# Mutating a minibinder against bacterial DSBA oxidoreductase

The target, bacterial DSBA oxidoreductase: MIEEYSDFQCPACKQFYPTLKQILQEFPGQVKLVYNDFPLRTIHPNGAAAAEAGQCAFAQDAFWEYHDLLFQRQSVWSPELELDPIFTGYAVELGLDEATFSACLASDSTVASITEDEAEANQASVNSTPTIFVNGERMIGPSYDDLRAKVAEQLGQ

The starting minibinder: QNLAMVTLPDGTEFIILGASPEDDSLNMLVRRVSDGKPFLAIEYEDKNGEIAYDLYPISEEEFQRKIEEFREAKLNRKTATR

Modelled complex:
């Protein structure tokens, strides 16, 4: 199992996400990935808003598609002040229900879900992104080679 | 650096170590930064529409028991097996 603590507004997290995707593809059906939100609120003013949009996509069974879109378009939404129309537009592109998504962005329930992830990050002493745990072993922004070797070791390969 | 925290109007800070949403509130397990003492914090919206907190001291035993309860009851699980 890989547990990831990540921030959609973090440039290092955008750079890392293709590495993790490649690992999952190389070990099909052998690796479980759990994504946890950890927006670096002091340096990334739009990270929490992006995490909330991801939760709204999760509520419509589209988290991973939305997750990929957020990273792929990070340069577009990251500097903006009016995020809700942009994030709703991404939901519409994915075929999600627009009214439900827009209402969800205004909801307090997404904030609670992010707080649950942040509480677990605090317990795990996570203070940077991306941070991952491979069967409980911490790796901070690992290279492809290091991550692949760790995963292969944990699979007895 | 970027710890999830509760800050009261008087500046008192608490580290959030567990969270469980309720209908109209958020139940949190927190430790006061100054001395590490454990509390149950209930976040709610007051009559003026502002975020407020009720803080209840709890024992270390109750804190650890509730930490496990909140972990087991976690509502969001963003998982993939690609």
């Amino acid at each position: 199992m890989i547990e990831e603590y990540s921030d959609f507004q973090c440039p290092a997290c955008k750079q890392f996400y293709p590495t993790l995707k490649q690992i999952l593809q190389e070990f099909p059906g052998q690796v479980k990935l759990v994504y946890n939100d950890f927006p670096l609120r002091t340096i990334h003013p739009n990270g929490a808003a992006a995490a909330e949009a991801g939760q709204c996509a999760f509520a419509q069974d589209a988290f991973w598609e939305y997750h990929d879109l957020l990273f792929q378009r990070q340069s577009v939404w990251s500097p903006e002040l009016e995020l809700d129309p942009i994030f709703t537009g991404y939901a519409v592109e994915l075929g999600l229900d627009e009214a439900t998504f827009s209402a969800c962005l205004a909801s307090d329930s997404t904030v609670a879900s992010i707080t649950e992830d942040e509480a677990e990050a605090n317990q795990a002493s996570v203070n940077s992104t991306p941070t991952i745990f491979v069967n409980g072993e911490r790796m901070i922004g690992p290279s492809y080679d290091d991550l692949r070797a760790k995963v292969a070791e944990q699979l007895g390969q | 650096q970027n710890l999830a925290m509760v800050t009261l109007p008087d500046g008192t800070e608490f580290i959030i170590l567990g969270a469980s949403p309720e209908d109209d509130s958020l139940n949190m397990l927190v430790r006061r930064v100054s001395d590490g003492k454990p509390f149950l914090a209930i976040e709610y919206e007051d009559k003026n529409g502002e975020i407020a907190y009720d803080l209840y001291p709890i024992s270390e035993e109750e804190f650890q028991r509730k930490i496990e309860e909140f972990r087991e009851a976690k509502l969001n699980r963003k998982t993939a097996t690609r």

All structures and binding changes described here were predicted by a computational model, not observed experimentally.

## G18N and A80M

The model predicted impaired binding for G18N with A80M. Binder G18, in the second strand, had grazed target A119. A80, in the binder's C-terminal tail, had rested against target W64 and formed a backbone hydrogen bond with target L33. The variant could not be placed reliably on the target, and neither mutation could be blamed alone. The starting sequence remained the working design.

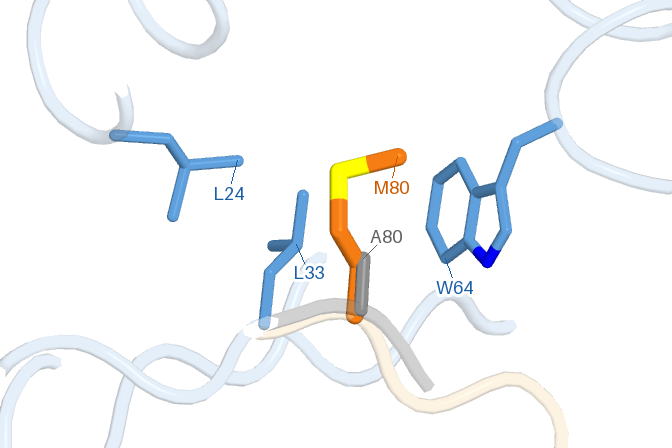
A80M near L24, L33 and W64, with the old side chain in gray, the new one in orange and these target residues in blue. Each close-up shows one of several predicted models, with close polar atoms joined by dashes; a bond that most other predictions lack is treated as absent in the text.

## G18F

G18F alone was flagged for a predicted loss of affinity and was dropped. No dependable complex emerged, but glycine had already been close to target A119 without a side chain. There may have been too little room for a phenyl ring, or for the earlier asparagine.

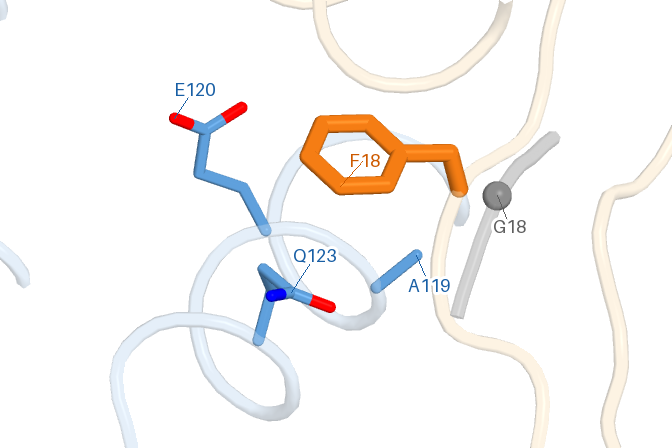
G18F with target A119, E120 and Q123.

## N76G and T79I

With N76G and T79I, modelled binding strength stayed about the same. Binder N76, in the helix, had only brushed target F58, and glycine made no lasting contact. In the tail, T79 had leaned on target K32 and made a backbone hydrogen bond to target W64, whereas isoleucine merely skimmed target L33, V34 and W64. Neither original side chain appeared essential, but the mutations were not kept.

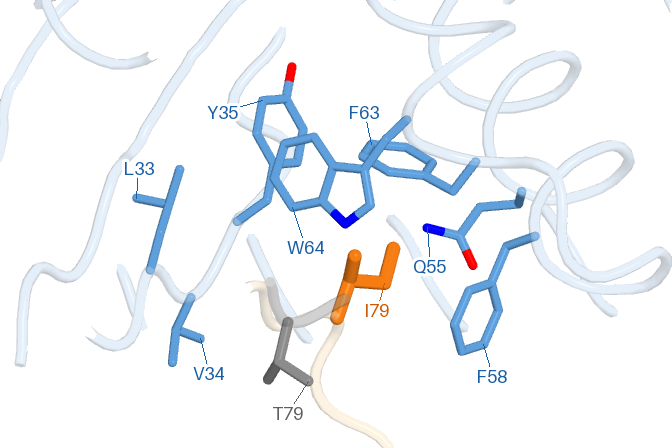
T79I among target L33, V34, F58 and W64.

## I16A and R71A

The I16A, R71A variant was predicted to be a worse binder than the working design. Strand residue I16 had packed against target T115, its backbone hydrogen-bonded to target N122, while helix residue R71 had lightly touched target E120 and Q123. The new binding geometry was uncertain. Alanine favors strands less than isoleucine does, which may have mattered, but R71A could also have contributed. Both were discarded.

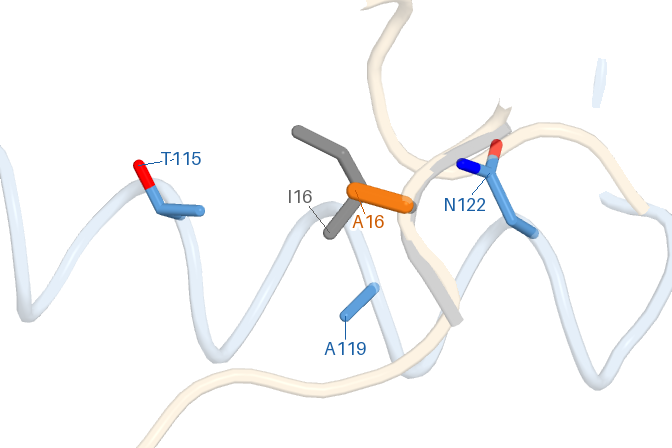
I16A laid onto the earlier design's pose, with target T115, A119 and N122.

## N2Q and L26G

For N2Q with L26G, the model returned weaker binding. Binder N2, in the N-terminal loop, had contacted target L40 and hydrogen-bonded to target T42. Binder L26, in the third strand, had covered target A112 and T115. Glycine would remove that cover and might loosen the strand, but with two mutations and no trustworthy structure, the cause stayed open. Neither was kept.

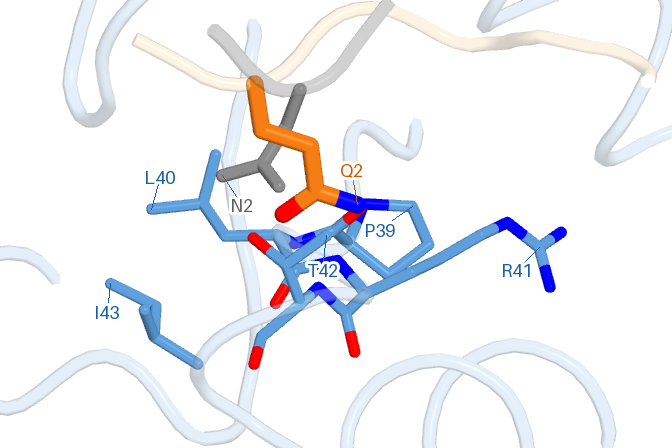
N2Q beside the target stretch from P39 to I43.

## I16V and A80V

I16V with A80V was flagged for a predicted gain in affinity. Binder V16 kept the backbone hydrogen bond to target N122 but lost the packing against target T115. Binder V80 preserved alanine's contacts with target L33 and W64, and its larger nonpolar surface may have suited the tryptophan better.

Elsewhere, binder R71 gained salt bridges to target E3 and E120, and binder L75 met target V34. Binder N2 lost its hydrogen bond to target T42, and binder K78 lost its backbone bond and packing with target Y35. The benefit could not be assigned to one mutation, and both entered the working design.

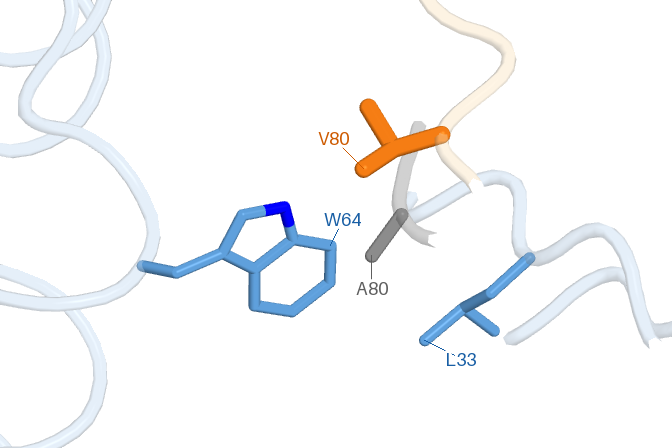
A80V with target L33 and W64.

## V80T

With V80T, computed binding strength fell. Threonine retained the backbone bond to target L33 and the packing against target W64. It even added packing with L33, as binder L26 did with target T115, so the contacts did not explain the loss. Threonine resembles valine in shape but replaces a methyl with a hydroxyl, which was plausibly costly to bury among nonpolar neighbors. V80 stayed.

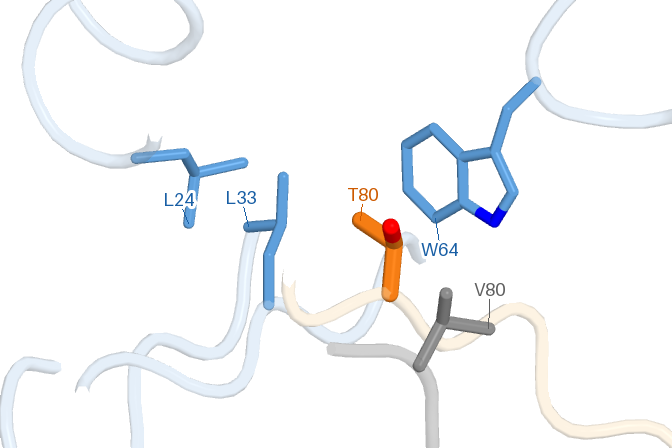
V80T with target L24, L33 and W64.

## V16I and T79P

The V16I, T79P variant was modelled as about as good a binder as the working design. Restored I16 packed against target A119 and kept its backbone bond to target N122. Proline moved binder position 79 from target K32 to the target's aromatic F58, F63 and W64. Binder K78 gained a hydrogen bond to the backbone of target Y35, while binder L26 lost target A112. Both mutated positions seemed tolerant, although opposing effects could have cancelled. The working design was unchanged.

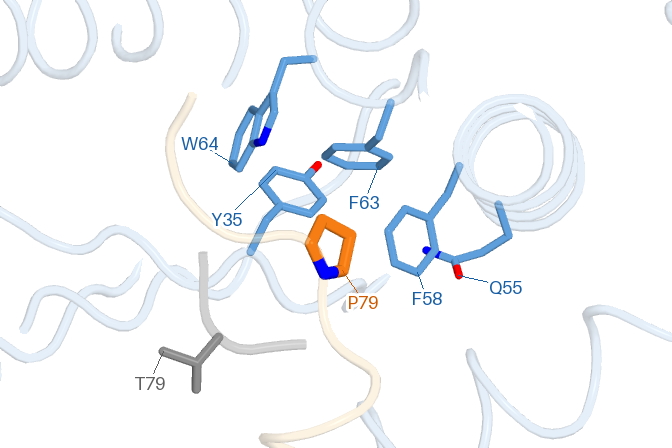
T79P with target F58, F63 and W64, the old binder laid onto the new pose.

## K74T and R77K

The model predicted severely impaired binding for K74T with R77K. From the binder's helix, K74 had formed salt bridges with target D117 and E120, hydrogen-bonded to target N36 and packed against target E116 and E120. Binder R77 had paired with target E116. The variant had no reliable placement. Short, neutral threonine probably could not replace lysine in this acidic patch, whereas R77K at least preserved charge, but their effects were not separated. Both were rejected.

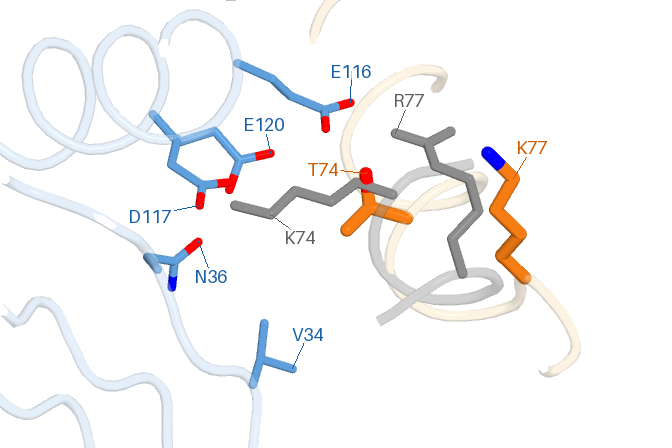
K74T and R77K laid onto the earlier design's pose, with target N36, E116, D117 and E120.

## L17A

L17A drew a flag for lower predicted affinity and was set aside. This binder strand leucine had lain against target N122 and Q123, polar residues that still offer carbon surface for packing. The variant's contacts could not be resolved, but alanine was probably too short to cover that surface.

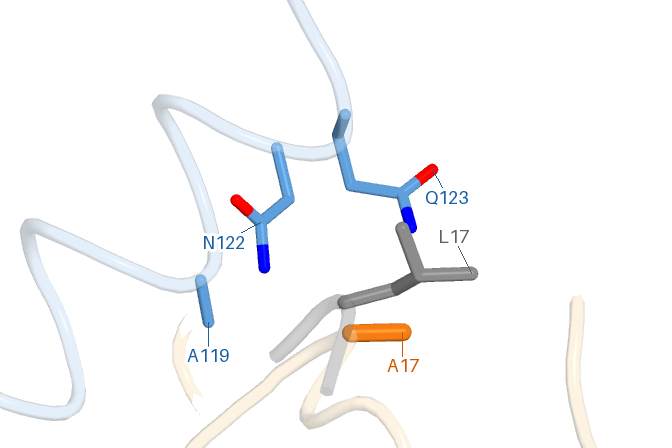
L17A with target A119, N122 and Q123.

## F70A and K74Y

For the F70A, K74Y variant, expected binding strength shrank sharply, and no convincing complex was found. Helix residue F70 had only grazed target E116, though it may have supported the binder's fold. Tyrosine could not reproduce the salt bridges from binder K74 to target D117 and E120. This second large loss strengthened the case for lysine without isolating it. Neither mutation was retained.

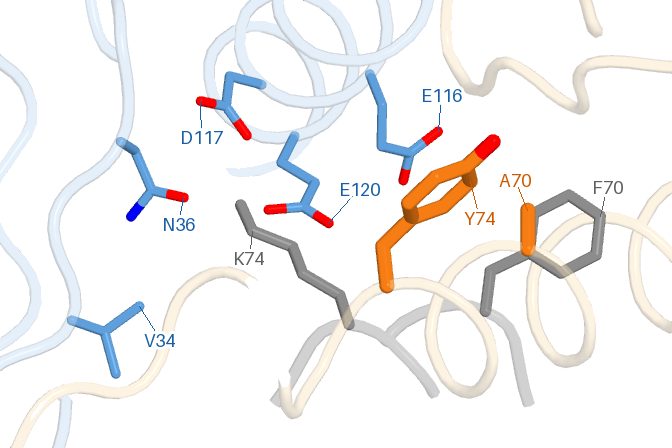
K74Y and F70A with target N36, E116, D117 and E120.

## I15E and K78R

The I15E, K78R variant was predicted to bind far worse than the working design. Strand residue I15 had packed against target N122, and helix residue K78 had a hydrogen bond to target S113 and a salt bridge to target D117. The model could not settle on a new arrangement. Glutamate may have been unwelcome near the target's acidic helix, or arginine's broader tip may have fitted poorly. Both were dropped.

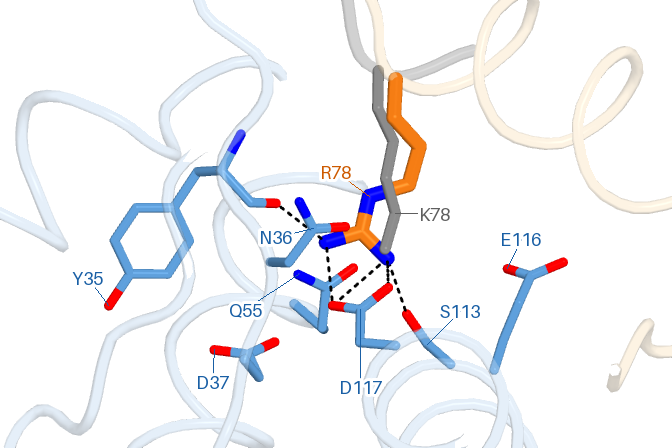
K78R with target Y35, D37, S113 and D117.

## R82M

For R82M, the model reported greatly improved binding. The binder's terminal arginine had packed against target L24 and W64 and formed a salt bridge with target D68, but it also sat near the like charge of target K21. Methionine packed against target L24 and L33 and made a backbone-to-backbone hydrogen bond with target V31. Binder K78 also gained a bond to the backbone of target Y35, and binder T79 reached target V34.

Fitting a nonpolar patch and relieving repulsion apparently outweighed the lost salt bridge. R82M joined the working design.

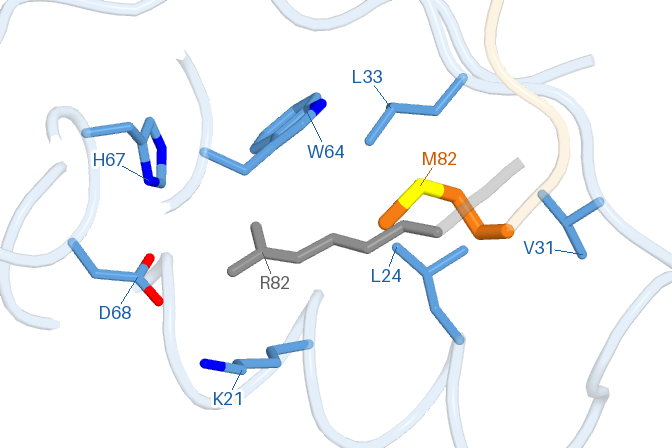
R82M with target K21, L24, V31, L33, W64 and D68.

## S20R

S20R was flagged for a large predicted loss of affinity and was not kept. Neither residue at this binder strand position made steady contact with the target, so direct contacts offered no explanation. Elsewhere, binder L17 lost its backbone bond to target Q123, binder K78 its bond to target Y35, and binder M82 its packing with target L33. Arginine may have altered the binder's shape or seating.

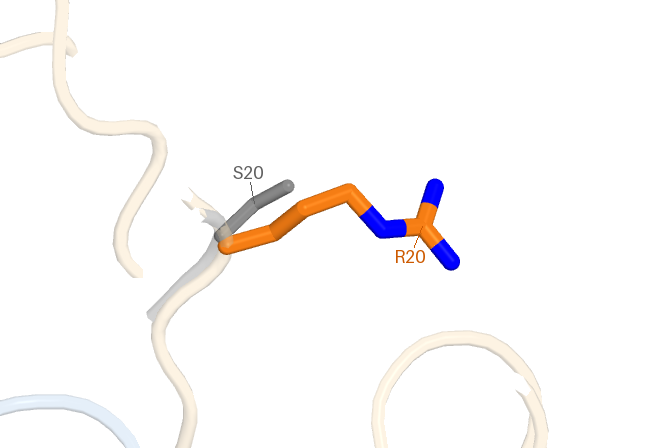
S20R, with no target residue close enough to be drawn.

## A4V and A19I

Modelled binding weakened with A4V and A19I. In the binder's N-terminal loop, V4 kept contact with target E118 and added target T115, but lost the backbone bond to target N122. In the strand, I19 added target A119 to the existing T115 and E116 contacts. Binder L75 gained target M1, while binder L17 lost its bond to target Q123 and binder L26 lost target A112. Extra bulk may have nudged the binder off the target helix. Both alanines stayed.

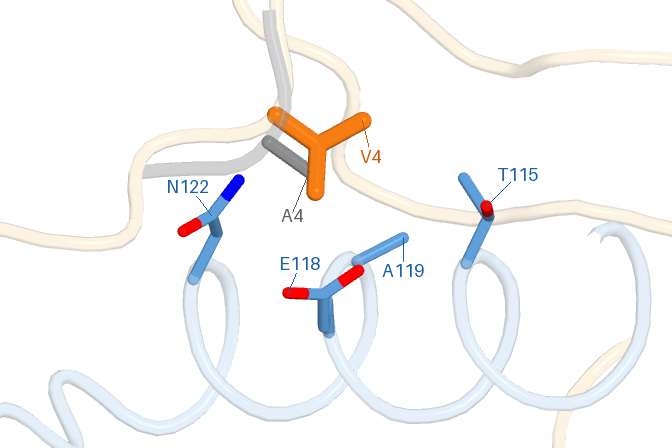
A4V with target T115, E118, A119 and N122.

## A19K

The A19K variant was computed to be a far worse binder than the working design. Lysine touched target A112, T115 and E116 but formed no salt bridge. Binder L26 again lost target A112, and binder M82 lost packing with target L33 while gaining a backbone bond to target G29. Together with the A19I variant, this suggested that position 19 suited a small residue, even beside an acidic partner. Alanine was retained.

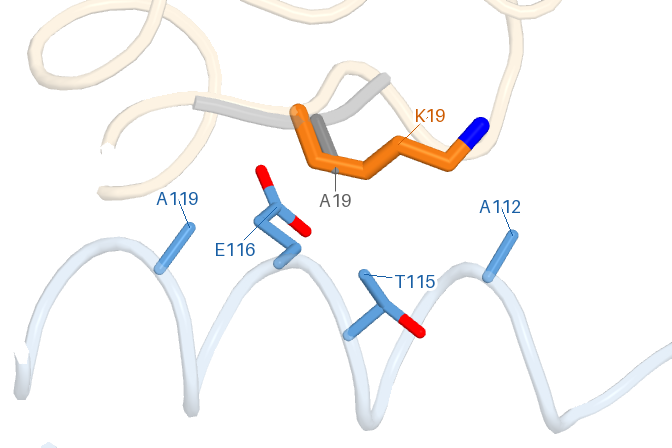
A19K with target A112, T115, E116 and A119.

## P21I and M82F

The model predicted improved binding for P21I with M82F. In the binder's strand, proline had touched target A112, S113 and E116, whereas isoleucine kept only A112. Binder F82 retained methionine's contacts with target L24, L33 and V31, adding packing against target W64 and a backbone bond to target G29. The ring may have filled the nonpolar patch more fully, and isoleucine may have suited the strand better, but neither was tested alone. Both were carried forward.

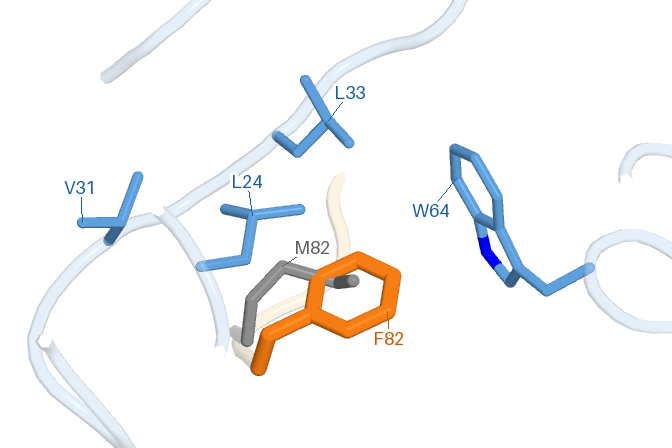
M82F with target L24, V31, L33 and W64.

## The final design and what the target favors

The best design carried I16V, P21I, A80V and R82F and was predicted to bind far better than the start, with a confidently modelled interface.

Its sequence: QNLAMVTLPDGTEFIVLGASIEDDSLNMLVRRVSDGKPFLAIEYEDKNGEIAYDLYPISEEEFQRKIEEFREAKLNRKTVTF

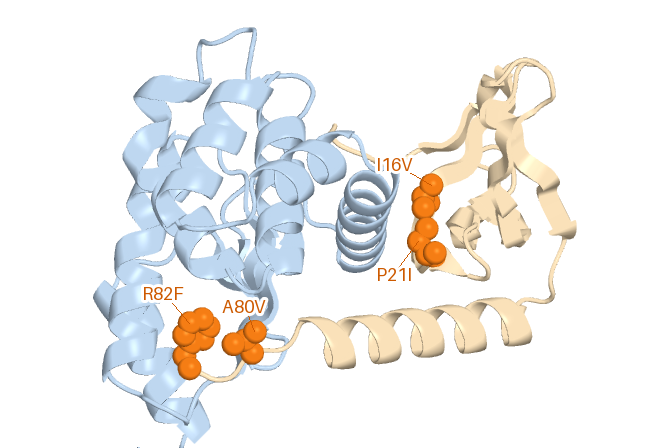
The final complex, with the target in pale blue, the binder in pale orange and side chains that differ from the start as orange spheres.

The predictions favored a binder tail that paired its backbone with target G29, V31 and L33 and offered nonpolar side chains to target L24, L33 and W64. That meant methionine or phenylalanine over arginine at binder position 82, and valine over threonine at 80.

They also favored a positively charged binder helix, with R71, K74, R77 and K78 facing target E3, E116, D117 and E120. The long, charged K74 looked especially worth keeping, although the evidence came from paired mutations.

Along the target helix from A112 to Q123, they favored nonpolar binder residues at 15, 16, 17, 21 and 26, small ones at 4, 18, 19 and 20, and backbone hydrogen bonds to target N122 and Q123. The clearest things to avoid there were trimming binder L17 and putting bulky side chains at binder positions 18 to 20.